Q: What chemical problem does this site pose?

A: The target, a putative response regulator from Gammaproteobacteria, presents lysines and an arginine interspersed with aromatic rings, across helices and loops. A binder, here a nanobody, has to cover those rings while accommodating the charges beside them. Every structure and binding outcome discussed here comes from computation, not measurement.

Q: These are the starting sequences, each numbered sequentially, with no antibody numbering scheme.

Target: MRHINILVAEDQEDKSNAIVSVLRDKYPDVHFEYSVSYSGTAKKIKSQQFDIIILDMSMPNFDPKPGGKPSLKALAGKDIMTKMQYRKVSVPVIVVTQFDIFGRHSDAVSIDKLSVDLKKDFPEIFRGCVYYNTQSKSWEQELLKVTSEIING

Nanobody: QVQLQESGGGLVQAGGSLRLSCTTSGLTVYDYTVSWFRQAPGEEREFVGAIDPADDDTDYADSVKGRFTISRDNAKNTFYLQMNSLKTEDTAVYYCAAGEGQFIYKEENAAYWGQGTQVTVSS

Predicted complex (target, then binder):
């Protein structure tokens, strides 16, 4: 049986587990790899081949280490795709991102603009933006829709 | 107030080597990427190479790949461009550039520029 290899680039364990649970339920033979930082994600993409990358826009610069908390890279996902495009790595990317509390509802509006910009900037890489919201399950159907279009297309 | 200053340019014979320095101030090392660009007379400014301070990953233009190496010294707030096997085509003003939270392959994405240093490769 052919294995589909998916990289889940996400630093929040609960969100990563939720994404994996949704995908494994429909695609039980999918192989998952994980990264939790910008640098870890960049290294895995450079050293391995994937069929799909699930990518958060915001991640720490480095993997967590004892005694330190690495700074957050707000547009890490965009920088990953910029490197992929320059290096001609055309693996399909699904961006999965979420609201911040309060004063970051403008990020939801910014997410719509970011999605338009990402499609314009990375037409061979970016396949869709999925809005993750813990108060709703609609993101699950959206994730499955984009994923099935990649796998079945 | 980000400031970049290049140094180390000069005259060198073809086949020779030269190391350029880019001293930075006002940068938070992991919030910026540093790229090298060059501009030959009558040409547009072109990408030479870049370093990602997050993982020291590098990219180079095809014309310099294998001959040029970018590195850094965080203690000195300095980035280096080591240029080996120089060709007359490498004659240009060399610039270091930095961008806010973006990896810079194109000059329009750079937020800060140095003043440039002349490199002249004689045959």
């Amino acid at each position: 049986m052919r294995h589909i290899n998916i990289l889940v680039a996400e630093d929040q364990e609960d969100k990563s587990n939720a994404i994996v649970s949704v995908l494994r339920d429909k695609y039980p033979d999918v192989h998952f790899e994980y990264s939790v930082s910008y640098s870890g994600t960049a290294k895995k993409i450079k050293s391995q081949q994937f069929d799909i990358i699930i990518l958060d826009m915001s991640m720490p610069n480095f993997d967590p280490k004892p005694g330190g908390k690495p700074s957050l890279k707000a547009l890490a996902g965009k920088d990953i795709m910029t490197k992929m495009q320059y290096r001609k790595v055309s693996v399909p990317v699904i961006v999965v991102t979420q609201f911040d509390i309060f004063g970051r509802h403008s990020d939801a509006v910014s997410i719509d603009k970011l999605s338009v910009d990402l499609k314009k900037d990375f037409p061979e890489i970016f396949r869709g933006c999925v809005y993750y919201n813990t108060q709703s399950k609609s993101w699950e159907q959206e994730l499955l829709k984009v994923t099935s279009e990649i796998i079945n297309g | 107030q980000v400031q970049l200053q290049e140094s180390g340019g000069g005259l060198v014979q073809a086949g020779g080597s030269l190391r350029l320095s880019c001293t930075t101030s006002g940068l938070t090392v992991y919030d910026y990427t540093v790229s090298w660009f060059r501009q030959a007379p009558g040409e547009e400014r072109e990408f030479v190479g870049a370093i990602d301070p997050a993982d020291d990953d590098t990219d180079y233009a095809d014309s310099v790949k294998g001959r040029f190496t970018i590195s850094r010294d965080n203690a000195k707030n300095t980035f280096y461009l080591q240029m080996n096997s120089l060709k007359t085509e490498d004659t240009a003003v060399y610039y270091c550039a930095a961008g806010e939270g973006q990896f810079i392959y194109k000059e329009e994405n750079a937020a800060y520029w140095g003043q440039g240093t002349q490199v002249t490769v004689s045959s």

How do they meet?

A: The binder's CDR2 loop offers Asp52, Asp57 and Asp59 to target Lys46, Lys83 and Arg87. In its CDR3, Phe103 lies against target Lys83, and Tyr105 against target Thr82 and Tyr86. Each step edits the best nanobody so far, called the parent sequence.

Q: What does D52Q do?

A: The modelled interaction gets much weaker. Binder Asp52 hydrogen-bonds to target Tyr38 and forms a salt bridge with Lys83. Glutamine is longer and neutral, so it cannot keep that charge pairing, and no reliable pose emerges.

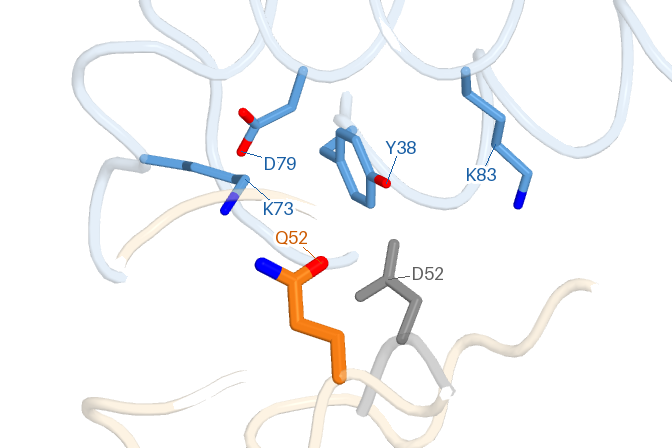
D52Q near target Tyr38 and Lys83, with the old side chain gray, the new one orange and target residues blue. In every panel, a dashed line is a polar contact in that particular model; the text follows the consensus of the predictions, so the two can differ.

Q: What about A54T, D59N and Y105H together?

A: They weaken the modelled interaction. Binder Thr54 adds contact with target Asn61, and His105 keeps the tyrosine's partners, but Asn59 gives up the salt bridge to target Arg87. That loss may contribute, though the edits cannot be separated.

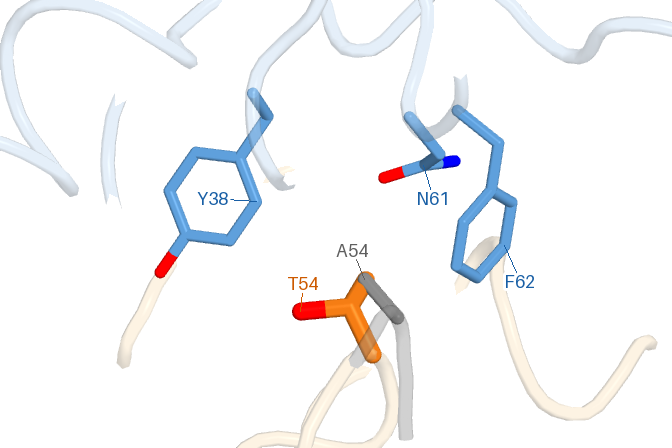
A54T beside target Tyr38, Asn61 and Phe62.

Q: And D52A, A54D and D57L, all in CDR2?

A: The modelled interaction is far weaker, with no dependable pose. The binder loses Asp52 and also Asp57, which pairs with target Lys46, Lys83 and Arg87. A new acid at position 54, formerly facing aromatic rings, apparently cannot compensate.

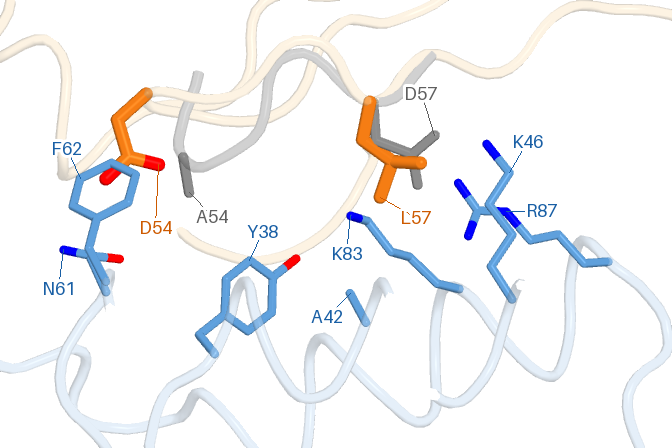
D57L and A54D overlaid on the parent's pose, near target Tyr38, Lys46, Phe62, Lys83 and Arg87.

Q: How does D55L with D57V and Y105D fare?

A: Again the modelled interaction weakens sharply, and placement is uncertain. The binder's CDR2 trades acids for hydrocarbon beside the target's positive charges, while a carboxylate replaces the ring against target Tyr86. Any of these could be costly.

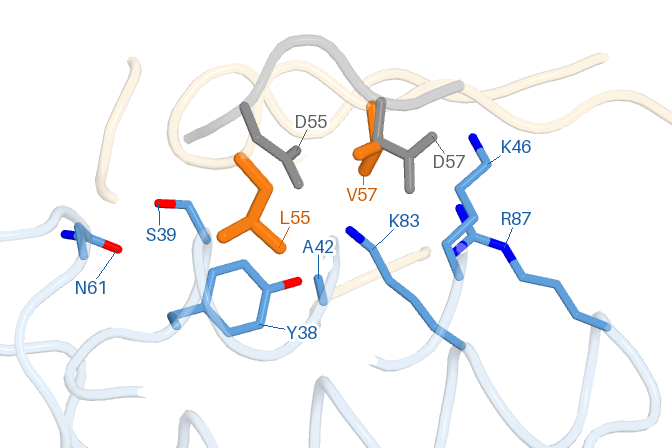
D55L and D57V overlaid on the parent's pose, near target Ser39, Ala42, Lys46, Lys83 and Arg87.

Q: What follows from D52W, A54L and F103K?

A: A weaker modelled interaction. Binder Trp52 rests against target Asp79, Thr82 and Lys83, without the aspartate's hydrogen bond or salt bridge. Leu54 trades target Phe62 for Asn61 and Lys73, and Lys103 only grazes target Thr82. The starting sequence is still the parent.

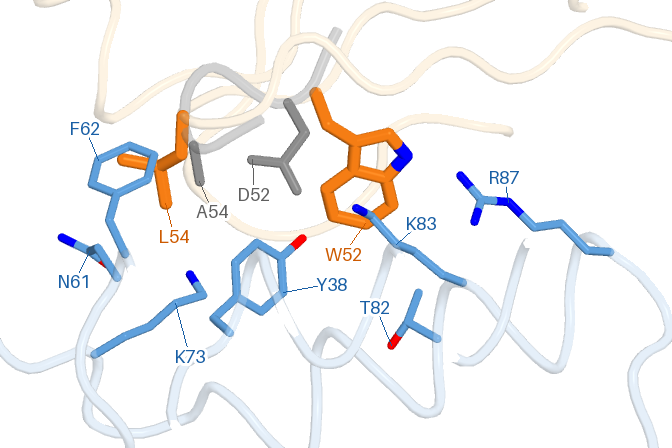
D52W and A54L among target Tyr38, Asn61, Lys73, Thr82 and Lys83.

Q: What does F103L do alone?

A: The modelled interaction gets stronger, and this becomes the parent sequence. Like the phenylalanine, binder Leu103 lies against target Lys83, but it also meets target Asp79 and hydrogen-bonds to it through the backbone. The smaller side chain may let CDR3 settle closer. The gain comes despite binder Ala54 losing target Phe62, and Asp57 its bridge to target Lys83.

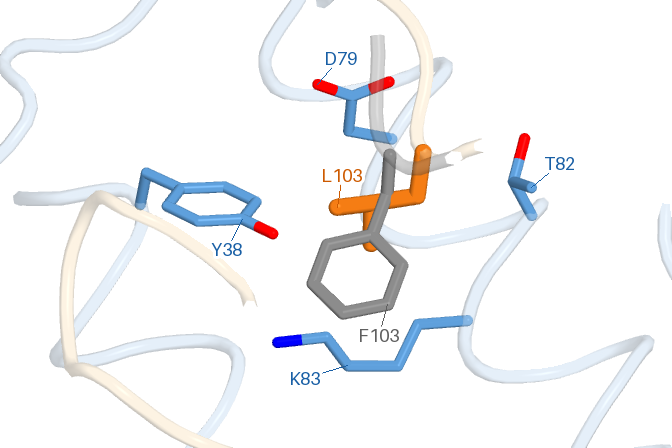
F103L beside target Asp79, Thr82 and Lys83.

Q: What about D52E?

A: It makes the modelled interaction weaker. Binder Glu52 keeps both the hydrogen bond to target Tyr38 and the salt bridge to Lys83, so the contacts offer no clear explanation. Perhaps the longer side chain fits less comfortably.

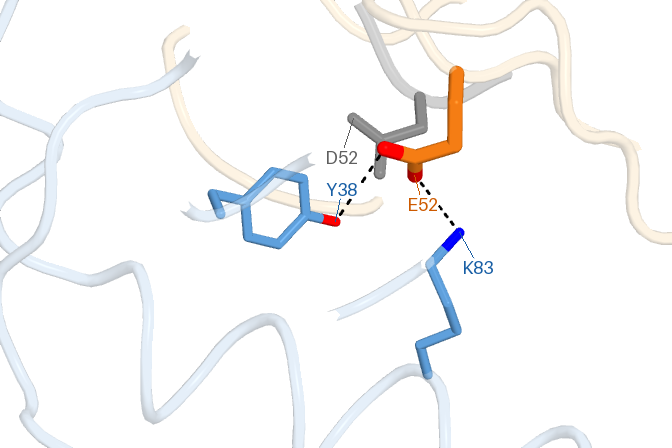
D52E with target Tyr38 and Lys83.

Q: And D52Q combined with D55Y and Q102Y?

A: The modelled interaction becomes much weaker, with no trustworthy pose. Binder Asp55 and Gln102 make only glancing contact in the parent. D52Q is already damaging alone, so little can be learned about the tyrosines.

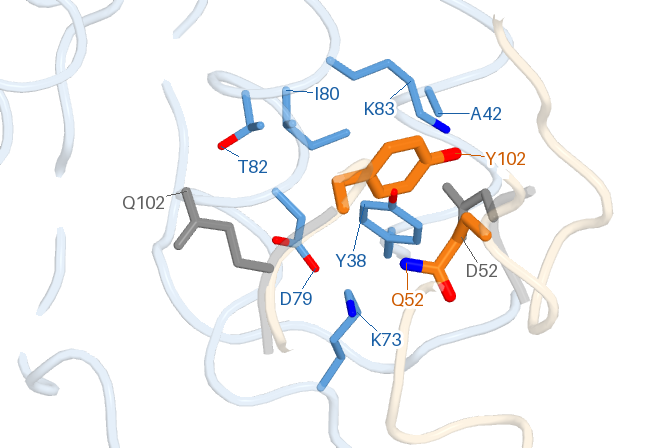
Q102Y and D52Q overlaid on the parent's pose, near target Tyr38, Asp79 and Lys83.

Q: What happens when D52Q comes with T58N and D59Y?

A: The result is a far weaker modelled interaction. The nanobody shifts: its Gln52 hydrogen-bonds to target Asp79, its Tyr59 to target Tyr38 and Lys83, and its Asn58 brushes target Tyr86. The new bonds do not appear to repay the salt bridges lost at binder positions 52 and 59.

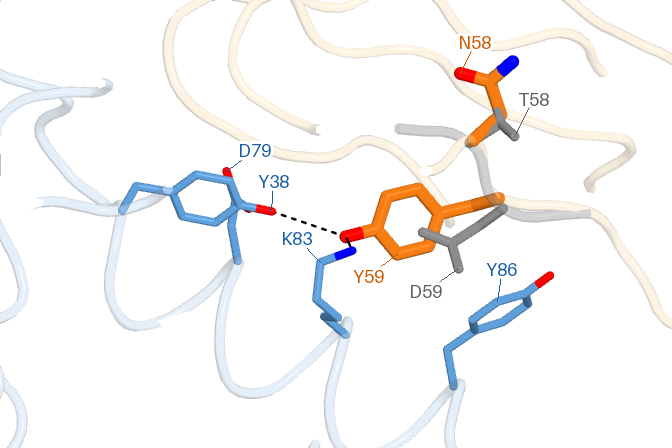
D59Y and T58N near target Tyr38, Lys83 and Tyr86, with the old binder overlaid on the new pose.

Q: How about D55K by itself?

A: It greatly weakens the modelled interaction, leaving the pose unresolved. Binder Asp55 only skims target Ser39, Ala42 and Lys83, but charge acts at a distance. A lysine here is plausibly repelled by the positive surface, or the aspartate may help shape the loop.

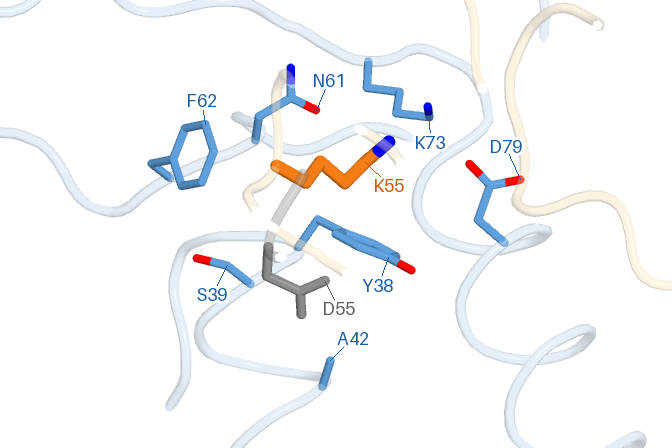
D55K with target Tyr38, Ser39 and Ala42.

Q: What does D59T do?

A: The modelled interaction comes out weaker. Binder Thr59 still lies against target Tyr86, but a hydrogen bond replaces the salt bridge to Arg87. The backbone hydrogen bond from binder Tyr60 to target Tyr86 also disappears. A neutral hydroxyl seems a poorer partner for the arginine.

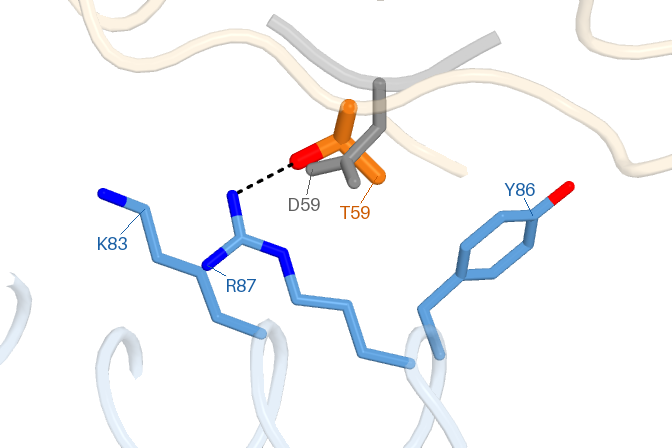
D59T beside target Tyr86 and Arg87.

Q: And Y30F, D52Y and E100Q?

A: Together they make the modelled interaction much weaker, and no convincing pose remains. Binder Tyr30, in CDR1, and Glu100, in CDR3, are marginal contacts. Losing Asp52's grip on target Tyr38 and Lys83 is the likeliest cause, though it is not isolated here.

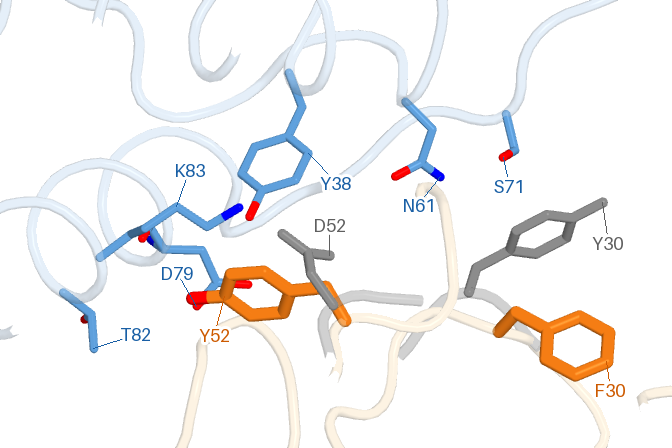
D52Y and Y30F overlaid on the parent's pose, near target Tyr38, Asn61 and Lys83.

Q: What about Y105T?

A: The modelled interaction weakens greatly, with no reliable placement. Binder Tyr105 spreads across target Thr82, Lys83 and Tyr86. Threonine keeps a hydroxyl but lacks the broad ring, which suggests that covering this patch matters.

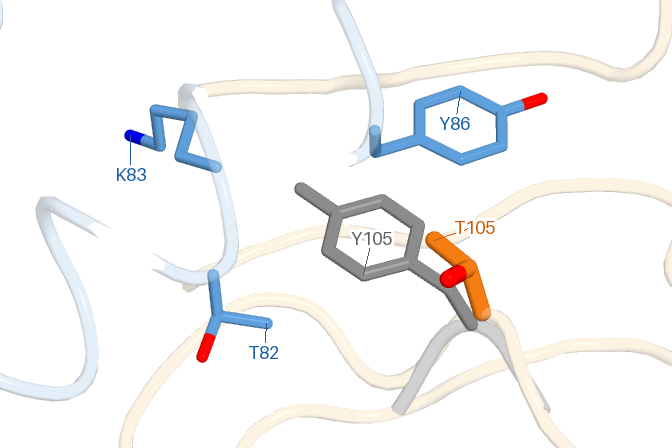
Y105T overlaid on the parent's pose, beside target Thr82, Lys83 and Tyr86.

Q: How does D52T fare?

A: It gives a weaker modelled interaction. Binder Thr52 still touches target Tyr38 but no longer hydrogen-bonds to it, and meets Lys83 with a hydrogen bond instead of a salt bridge. Taken with the glutamate result, this suggests the position needs both charge and short reach.

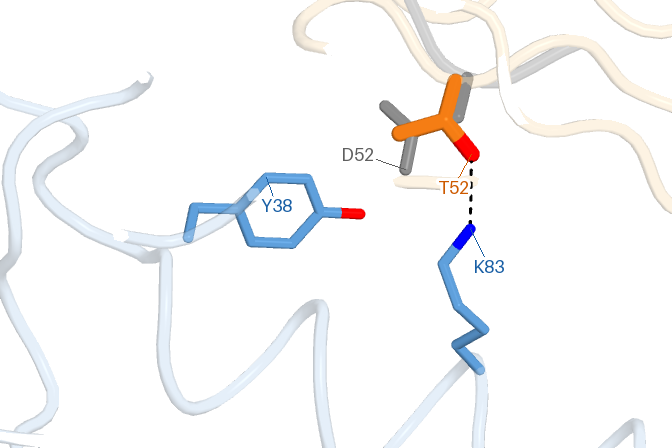
D52T with target Tyr38 and Lys83.

Q: And D59Q?

A: The modelled interaction gets weaker. Binder Gln59 stays against target Tyr86 and Arg87 but forms no salt bridge. As with threonine, the missing negative charge is the probable cost.

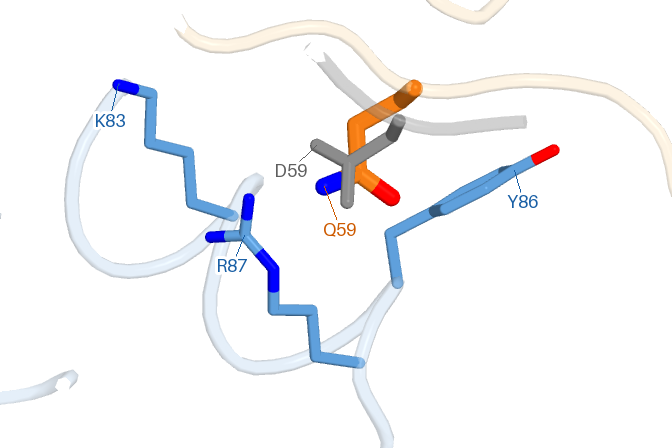
D59Q beside target Tyr86 and Arg87.

Q: What do Y30K, A54Y and G101D do?

A: They strengthen the modelled interaction and are carried forward. Where binder Ala54 meets only target Tyr38, Tyr54 also reaches Asn61, Phe62 and Lys73. Binder Lys30 and Asp101 make only light contact. New hydrogen bonds join binder Gln102 to target Lys78, and the backbone of binder Ala61 to target Tyr86. The ring's wider coverage is a plausible cause, but no edit is tested alone.

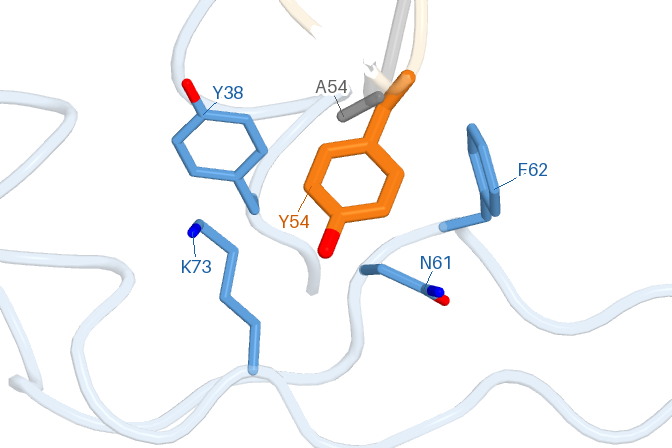
A54Y among target Tyr38, Asn61, Phe62 and Lys73.

Q: Which design is best overall?

A: The one carrying Y30K, A54Y, G101D and F103L. Its modelled interaction is much stronger than that of the starting nanobody, and its interface is predicted with confidence.

Its sequence: QVQLQESGGGLVQAGGSLRLSCTTSGLTVKDYTVSWFRQAPGEEREFVGAIDPYDDDTDYADSVKGRFTISRDNAKNTFYLQMNSLKTEDTAVYYCAAGEDQLIYKEENAAYWGQGTQVTVSS

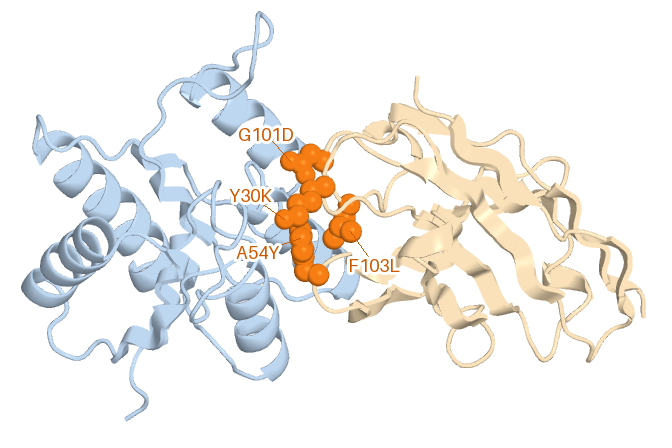
The whole final complex, target pale blue and binder pale orange, with side chains that differ from the start as orange spheres.

Q: So what does this target want from a binder?

A: The predictions favor an acidic CDR2: binder Asp52 for target Tyr38 and Lys83, Asp59 for target Arg87, and Asp57 among target Lys46, Lys83 and Arg87, though Asp57 is only ever changed alongside other residues.

Around those charges, they favor binder Leu103 against target Asp79 and Lys83, and a broad ring at binder position 105 over target Thr82 and Tyr86. The binder's framework also holds that tyrosine, through Phe47 and the backbone of Tyr60 and Ala61. Binder Tyr54 appears to suit the patch around target Tyr38 and Phe62, although its evidence is shared with Lys30 and Asp101.

The predictions argue against neutralizing binder Asp52 or Asp59, lengthening Asp52, shrinking Tyr105 to threonine, or putting lysine at position 55, even though that position hardly touches the target.